# Changing a nanobody's interface with a Bacillaceae regulator

The target is a regulator protein from Bacillaceae, possibly a single domain of it.

Target sequence: MNGGNIRLLREEKGMTLNELAAQSGVSKSYISYIERGMQKNPSIAVLEKISTALGIDFIQLIETLNEPVKK

Starting nanobody, numbered sequentially along the chain: QVQLVESGGGLVQAGGSLRLSCAVSGRTFSIDLYGWFRQAPGKEREFVATILRKYDEPLYADSVKGRFTISRDTAKNMVFLQMNSLKIEDTALYYCAVHVKTNEIYYGIADAFNYWGQGTQVTVSS

Here is the predicted structure of the unmutated complex.
């Protein structure tokens, strides 16, 4: 799981960590943990909250999380 | 456009195993997600497992992690659910489902699936 891809998507949408946390109801520290690749298996419920807050398709979110890291 | 036929359900004792199969036919090139759901009597249909076509990466419901495995045979257009360490609460009608790509946005995993099989019954006895 490539959490850095989530950070890029969030930043592309113009959202800070605080804003994503507030809109999703997921803690700032947990989102940061995902983005740094420290959480390898977030729950479906957390992923649904994140997709809703970002305004993106859930399938797009899980594809983004599983895209190979580009260097 | 896409047809799904489940098989492999049946009666099994608690602690036992079953393997479900789903034959997928029709316009399969536009599928980007395969999944299994289940519905127990008097309950809402719940997500069990999903697998991405592109990366072959699975996601599981917390209730089945470590016990169930989703997999695919891409050459045969088959999806499987290996169910181990079965519990009485796993008793349900199990559905195979797929997401065929659309222009719609789906925020929930269940809402994304747009083609469904008729289901195969799994009954776990004590």
């Amino acid at each position: 799981m490539n959490g850095g891809n989530i950070r890029l998507l969030r930043e592309e949408k113009g959202m800070t960590l605080n804003e994503l946390a507030a809109q999703s109801g997921v803690s700032k520290s947990y989102i940061s943990y995902i983005e740094r690749g420290m959480q390898k298996n977030p729950s479906i419920a957390v992923l649904e909250k994140i997709s809703t807050a970002l305004g993106i398709d859930f399938i797009q979110l899980i594809e983004t999380l599983n895209e190979p890291v580009k260097k | 456009q896409v047809q799904l036929v489940e098989s492999g359900g049946g009666l099994v004792q608690a602690g036992g195993s079953l393997r479900l199969s789903c034959a997928v036919s029709g316009r399969t090139f536009s599928i980007d997600l395969y999944g299994w759901f289940r519905q127990a009597p008097g309950k809402e249909r719940e997500f069990v497992a999903t697998i991405l076509r592109k990366y072959d990466e699975p996601l599981y419901a917390d209730s089945v992690k470590g016990r169930f495995t989703i997999s695919r045979d891409t050459a045969k257009n088959m999806v499987f659910l290996q169910m181990n360490s079965l519990k009485i609460e796993d008793t349900a009608l199990y559905y195979c489902a797929v997401h065929v790509k659309t222009n719609e946005i789906y925020y929930g995993i269940a809402d994304a699936f747009n083609y469904w099989g008729q289901g195969t019954q799994v009954t776990v006895s004590s």

All structures and effects on binding described here are computed, and none has been tested by experiment.

## CDR2 and the CDR3 backbone

The first mutant is Y55I, in the binder's CDR2, where the tyrosine lies against target E63, N66, E67 and P68. The binder bearing Y55I is predicted to engage the target less tightly than the starting design, which remains the best design so far. The mutant cannot be placed reliably on the target, so its contacts are unknown. A branched isoleucine may cover this surface less well than a flat ring.

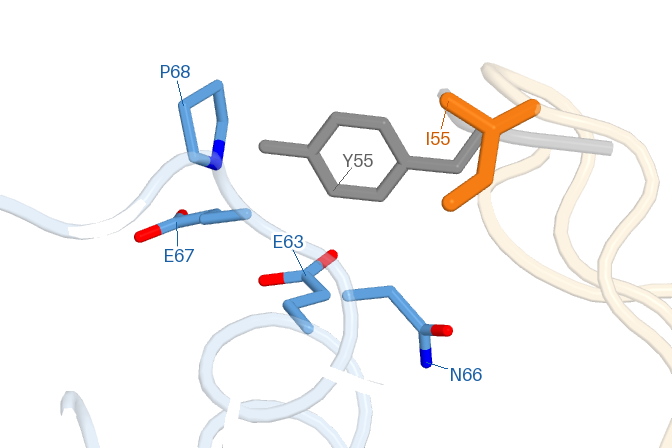
Binder change Y55I, with the old side chain in gray, the new one in orange, and target E63, N66, E67 and P68 in blue. Throughout, dashed lines are the polar contacts of just the one model drawn; the discussion ignores those that don't recur across predictions.

Y106K changes a CDR3 residue whose backbone hydrogen-bonds to target D57 and to the backbone of target F58. In summary, Y106K is predicted to be neutral, and it is not kept. Lysine makes the same bonds, probably because main-chain pairing depends little on the side chain.

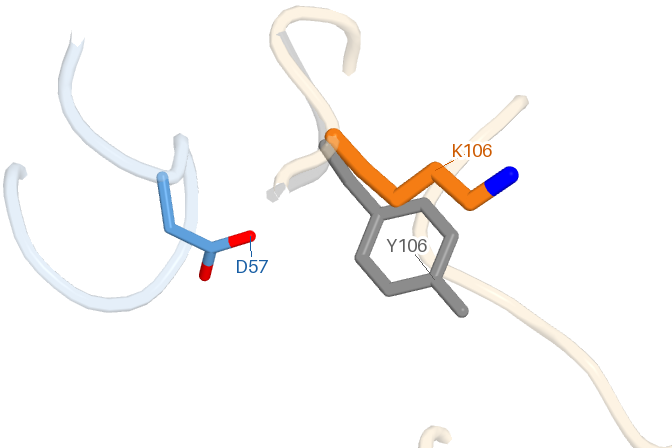
Binder change Y106K beside target D57.

Y55F/I105M removes the hydroxyl from the ring lying along target E63 to P68, and replaces a CDR3 isoleucine that touches target D57. Predicted binding is preserved in this mutant, and the starting design stays. Binder F55 keeps the tyrosine's contacts except target P68, while M105 reaches target I56 as well as D57. Binder Y107 loses its backbone hydrogen bond to target S51, so small gains and losses may cancel.

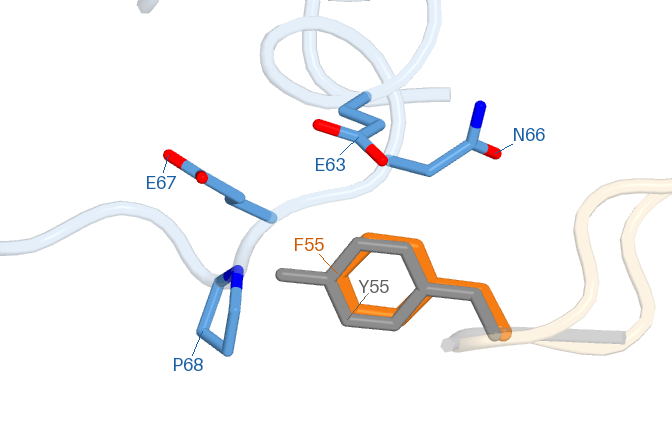
Binder change Y55F with target E63, N66, E67 and P68.

## CDR3 along target E48 to I59

G108K adds a side chain where the binder's glycine only grazes target E48 and F58. Set against the best design so far, the variant's predicted affinity comes out ahead, and G108K is carried forward. The lysine rests against target E48, while binder A112 eases away from target I59. Added contact and a positive charge near a glutamate plausibly help, although no salt bridge is modeled.

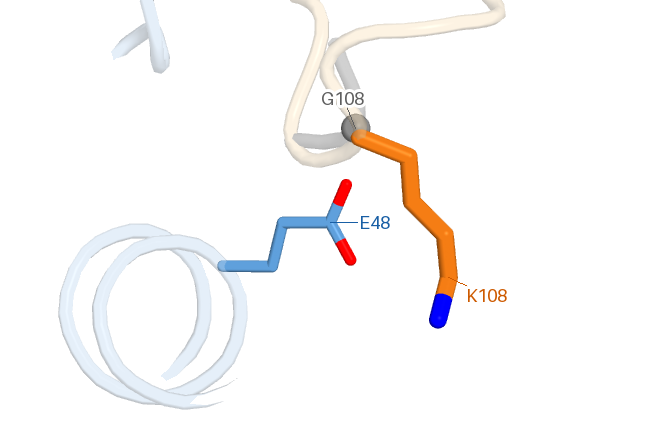
Binder change G108K beside target E48.

Y106K is now tried alongside K108, again at the position whose backbone bonds to target D57 and F58. This binder is expected to hold the target about as tightly as the best design so far, and the change is left out. The backbone bonds persist, suggesting again that the ring contributes little.

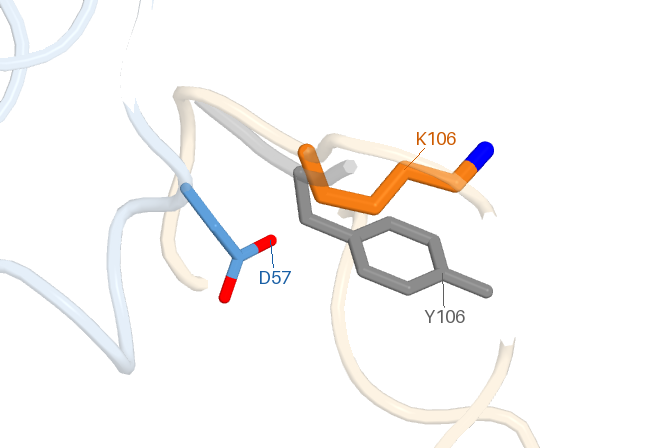
Binder change Y106K, made in the K108 design, with target D57.

Y55H/Y107A replaces two binder tyrosines. Y55 covers target E63, N66, E67 and P68, while Y107 lies over target S51, T52, G55 and I56 and bonds to S51 through its backbone. The prediction for the pair is a large setback, and both changes are dropped. No dependable model of the complex emerges. Alanine gives up a broad ring and histidine offers a smaller, more polar one, so either could be responsible.

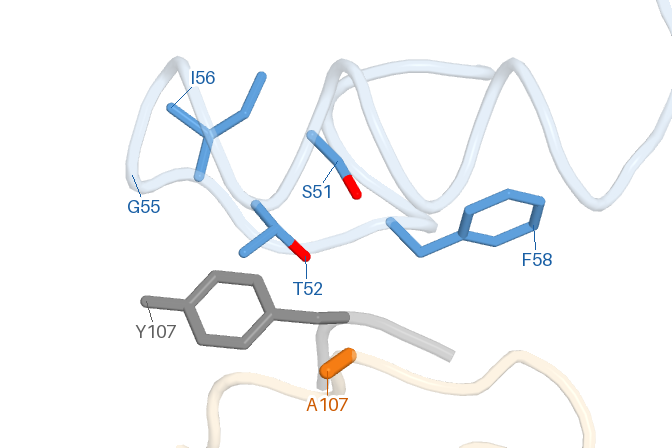
Binder change Y107A with target S51, T52, G55, I56 and F58.

A112S adds a hydroxyl to a binder alanine that now only brushes target I59. Modeled binding is preserved, and alanine stays. Serine makes the same marginal contact, which may be why its polarity matters little. Binder Y107 also stops resting against target S51, at no evident cost.

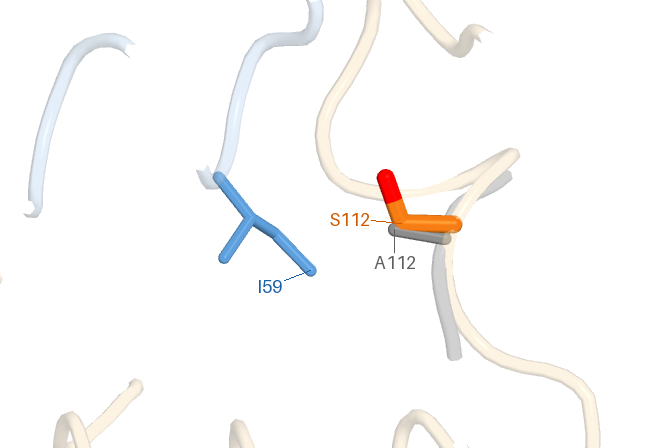
Binder change A112S near target I59.

I109V shortens a binder side chain that nestles against target I44 and F58, at a position whose backbone bonds to target E48. The variant's computed affinity comes out even with the best design so far, so isoleucine is retained. Valine loses I44 but keeps F58 and the backbone bond. A slightly smaller hydrophobic group appears sufficient here.

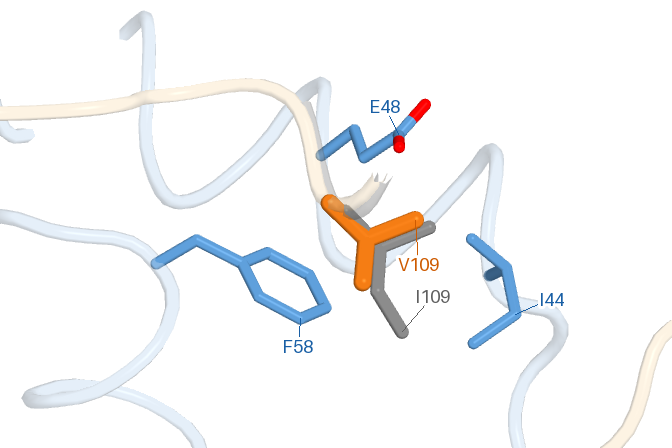
Binder change I109V with target I44, E48 and F58.

Y106I/I109N alters both the position bonded to target D57 and F58 and the isoleucine against target I44 and F58. The binder bearing this pair is predicted to engage the target far less tightly than the best design so far, and it is discarded. Its placement is too uncertain to assign contacts. A polar amide facing hydrophobic residues is a likely cause, but a branched isoleucine at 106 might also disturb the backbone pairing.

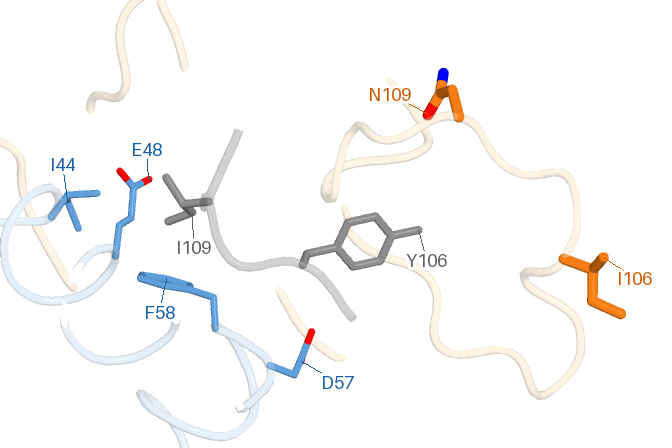
Binder changes Y106I/I109N, laid onto the earlier design's pose, with target I44, E48, D57 and F58.

## CDR1 and CDR2 along the target's last helix

E57N/Y106K replaces a CDR2 glutamate that touches target N66, along with the tyrosine whose backbone bonds to target D57 and F58. The predicted result is an improvement, and both changes are carried forward. Binder N57 now hydrogen-bonds to target N66, and K106 keeps the backbone bonds. Binder L52 loses target N66, and binder Y55 loses target E63 and P68.

Because Y106K alone is neutral in this same background, E57N is the likelier source of the gain, although it is not tried alone. Its amide suits an asparagine partner, and removing a negative charge may help near this acidic part of the target.

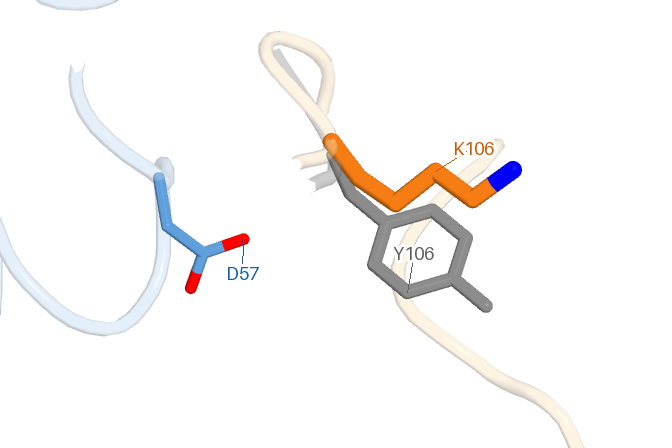
Binder change Y106K, from the E57N/Y106K mutant, beside target D57.

L59S replaces a CDR2 leucine that currently touches target I44, L47 and I62. Predicted binding is diminished in this mutant, and leucine stays. Serine reaches only I44, and is probably too short and polar to cover this hydrophobic patch.

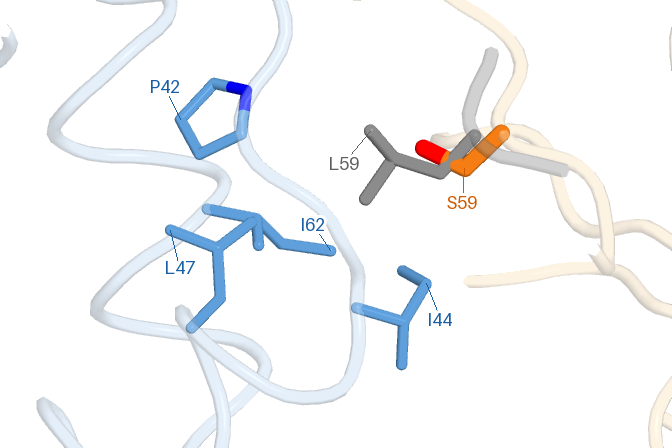
Binder change L59S with target P42, I44, L47 and I62.

L33W/I105A enlarges a CDR1 leucine that sits against target I59 and trims the CDR3 isoleucine beside target D57. The variant's predicted affinity comes out far behind the best design so far, and neither change is kept. Binder W33 touches target F58 as well as I59, and A105 still meets target D57. However, binder D32 loses target I59, and binder L59 loses target L47. The bulky tryptophan may displace its neighbors, but its effect cannot be separated from that of I105A.

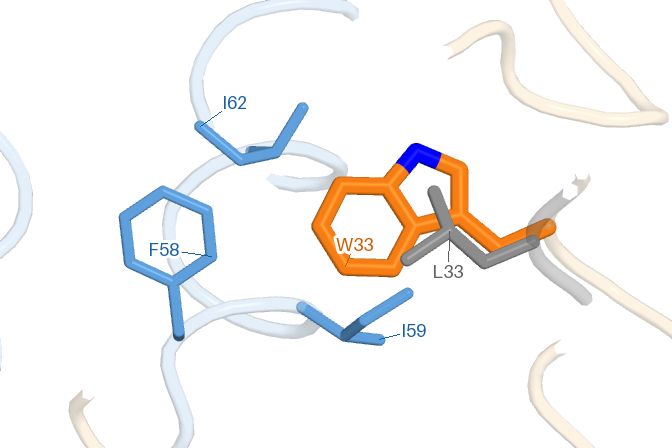
Binder change L33W with target F58, I59 and I62.

Y55F is next made alone, with the tyrosine now lying against target N66 and E67. This binder is predicted to engage the target about as tightly as the best design so far, and tyrosine is retained. Phenylalanine keeps those contacts, which suggests that the ring matters more than its hydroxyl.

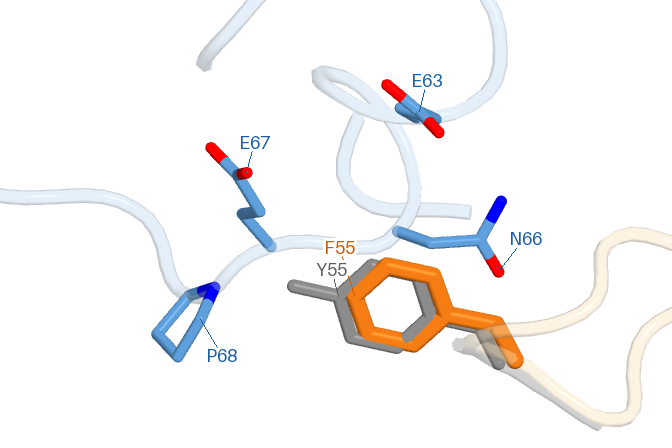
Binder change Y55F, made alone, with target E63, N66, E67 and P68.

## Around target I59, Q60 and E63

H99G removes a CDR3 side chain that leans on target I59. The computed outcome is an improvement, and H99G is carried forward. Glycine hardly reaches I59, but binder K101 now lies against it, hydrogen-bonds to target Q60 and forms a salt bridge with target E63. The extra room or flexibility probably lets the loop bring this lysine into place, showing how a change can act through a neighbor.

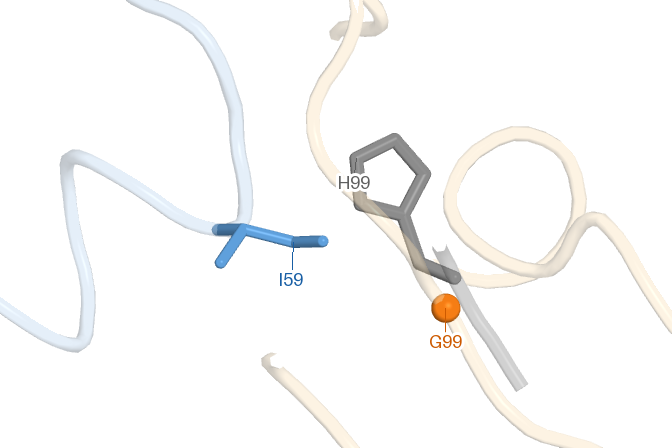
Binder change H99G near target I59.

L52Y/A112R enlarges two binder residues: L52, against target I62, E63 and N66, and A112, which again contacts target I59. Modeled binding is diminished, and the pair is dropped. Y52 touches target I59, I62 and E63 and hydrogen-bonds to E63, while R112 keeps I59 and forms a salt bridge with target D57. Among other shifts, binder K65 gains a bond to the backbone of target N41, binder D32 loses target I59, and binder Y55 trades target E67 for E63. These contacts do not readily explain the decline.

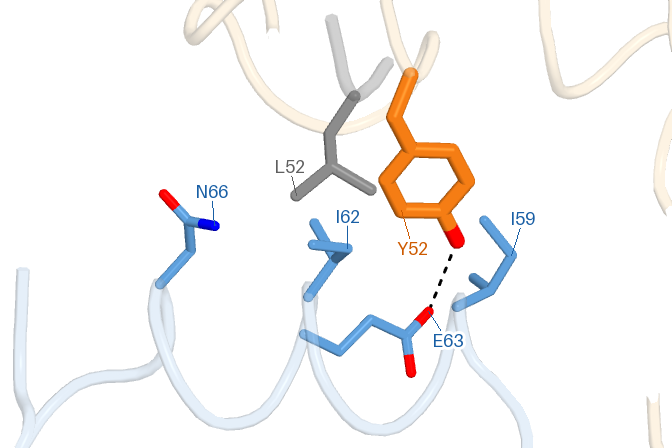
Binder change L52Y with target I59, I62, E63 and N66.

K101Y/K106N replaces two binder lysines, the first engaging target I59, Q60 and E63, and the second bonded through its backbone to target D57 and F58. The variant's expected affinity comes out behind the best design so far, so both lysines stay. Y101 touches target D57 and still bonds to Q60, but loses I59 and the E63 salt bridge. N106 keeps the backbone bonds. The lost salt bridge is the likeliest reason, though both changes remove positive charge near acidic target residues.

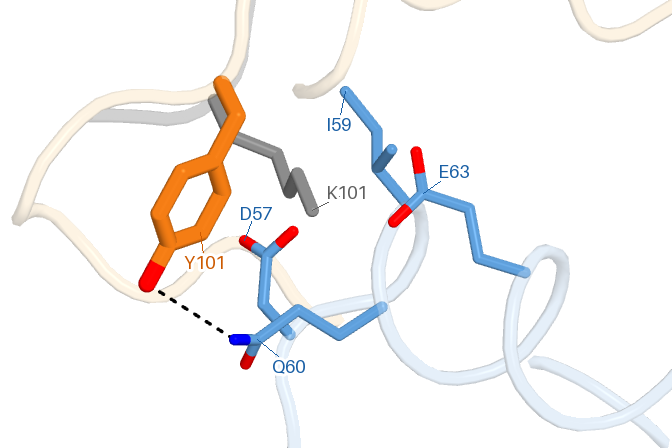
Binder change K101Y with target D57, I59, Q60 and E63.

## The whole interface

The best design overall carries E57N/H99G/Y106K/G108K. It is predicted to bind far better than the starting nanobody, and its interface is modeled with moderate confidence.

Final sequence: QVQLVESGGGLVQAGGSLRLSCAVSGRTFSIDLYGWFRQAPGKEREFVATILRKYDNPLYADSVKGRFTISRDTAKNMVFLQMNSLKIEDTALYYCAVGVKTNEIKYKIADAFNYWGQGTQVTVSS

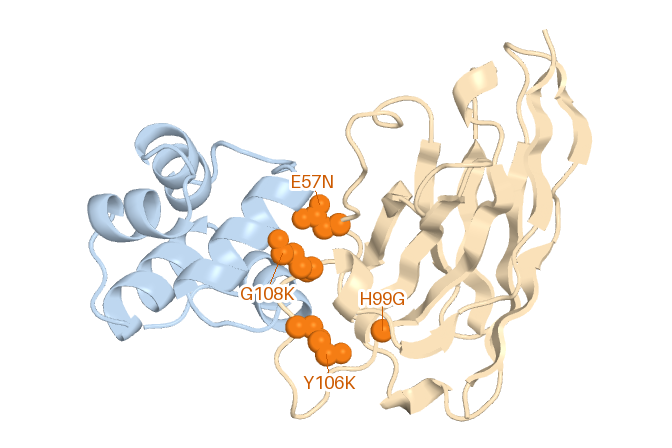
The final complex, with the target in pale blue, the binder in pale orange, and side chains that differ from the start as orange spheres.

The predictions favor hydrophobic cover for target I44, F58, I59 and I62, supplied by binder L33, F47, L52, L59 and I109, with valine tolerated at 109. They favor tyrosine or phenylalanine at binder position 55 and, less certainly, a ring at 107. Position 106 appears to work mainly through its backbone, accepting tyrosine or lysine alike.

Around that core, they favor side chains suited to an acidic, polar surface: binder K108 by target E48, binder N57 by target N66, and binder K101 by target Q60 and E63, apparently helped by glycine at 99.

They disfavor isoleucine at binder position 55 and serine at 59. Paired changes also suggest avoiding a polar residue at 109, alanine at 107, loss of the lysine at 101 and added bulk at 33, 52 or 112, even where the larger side chains make new contacts.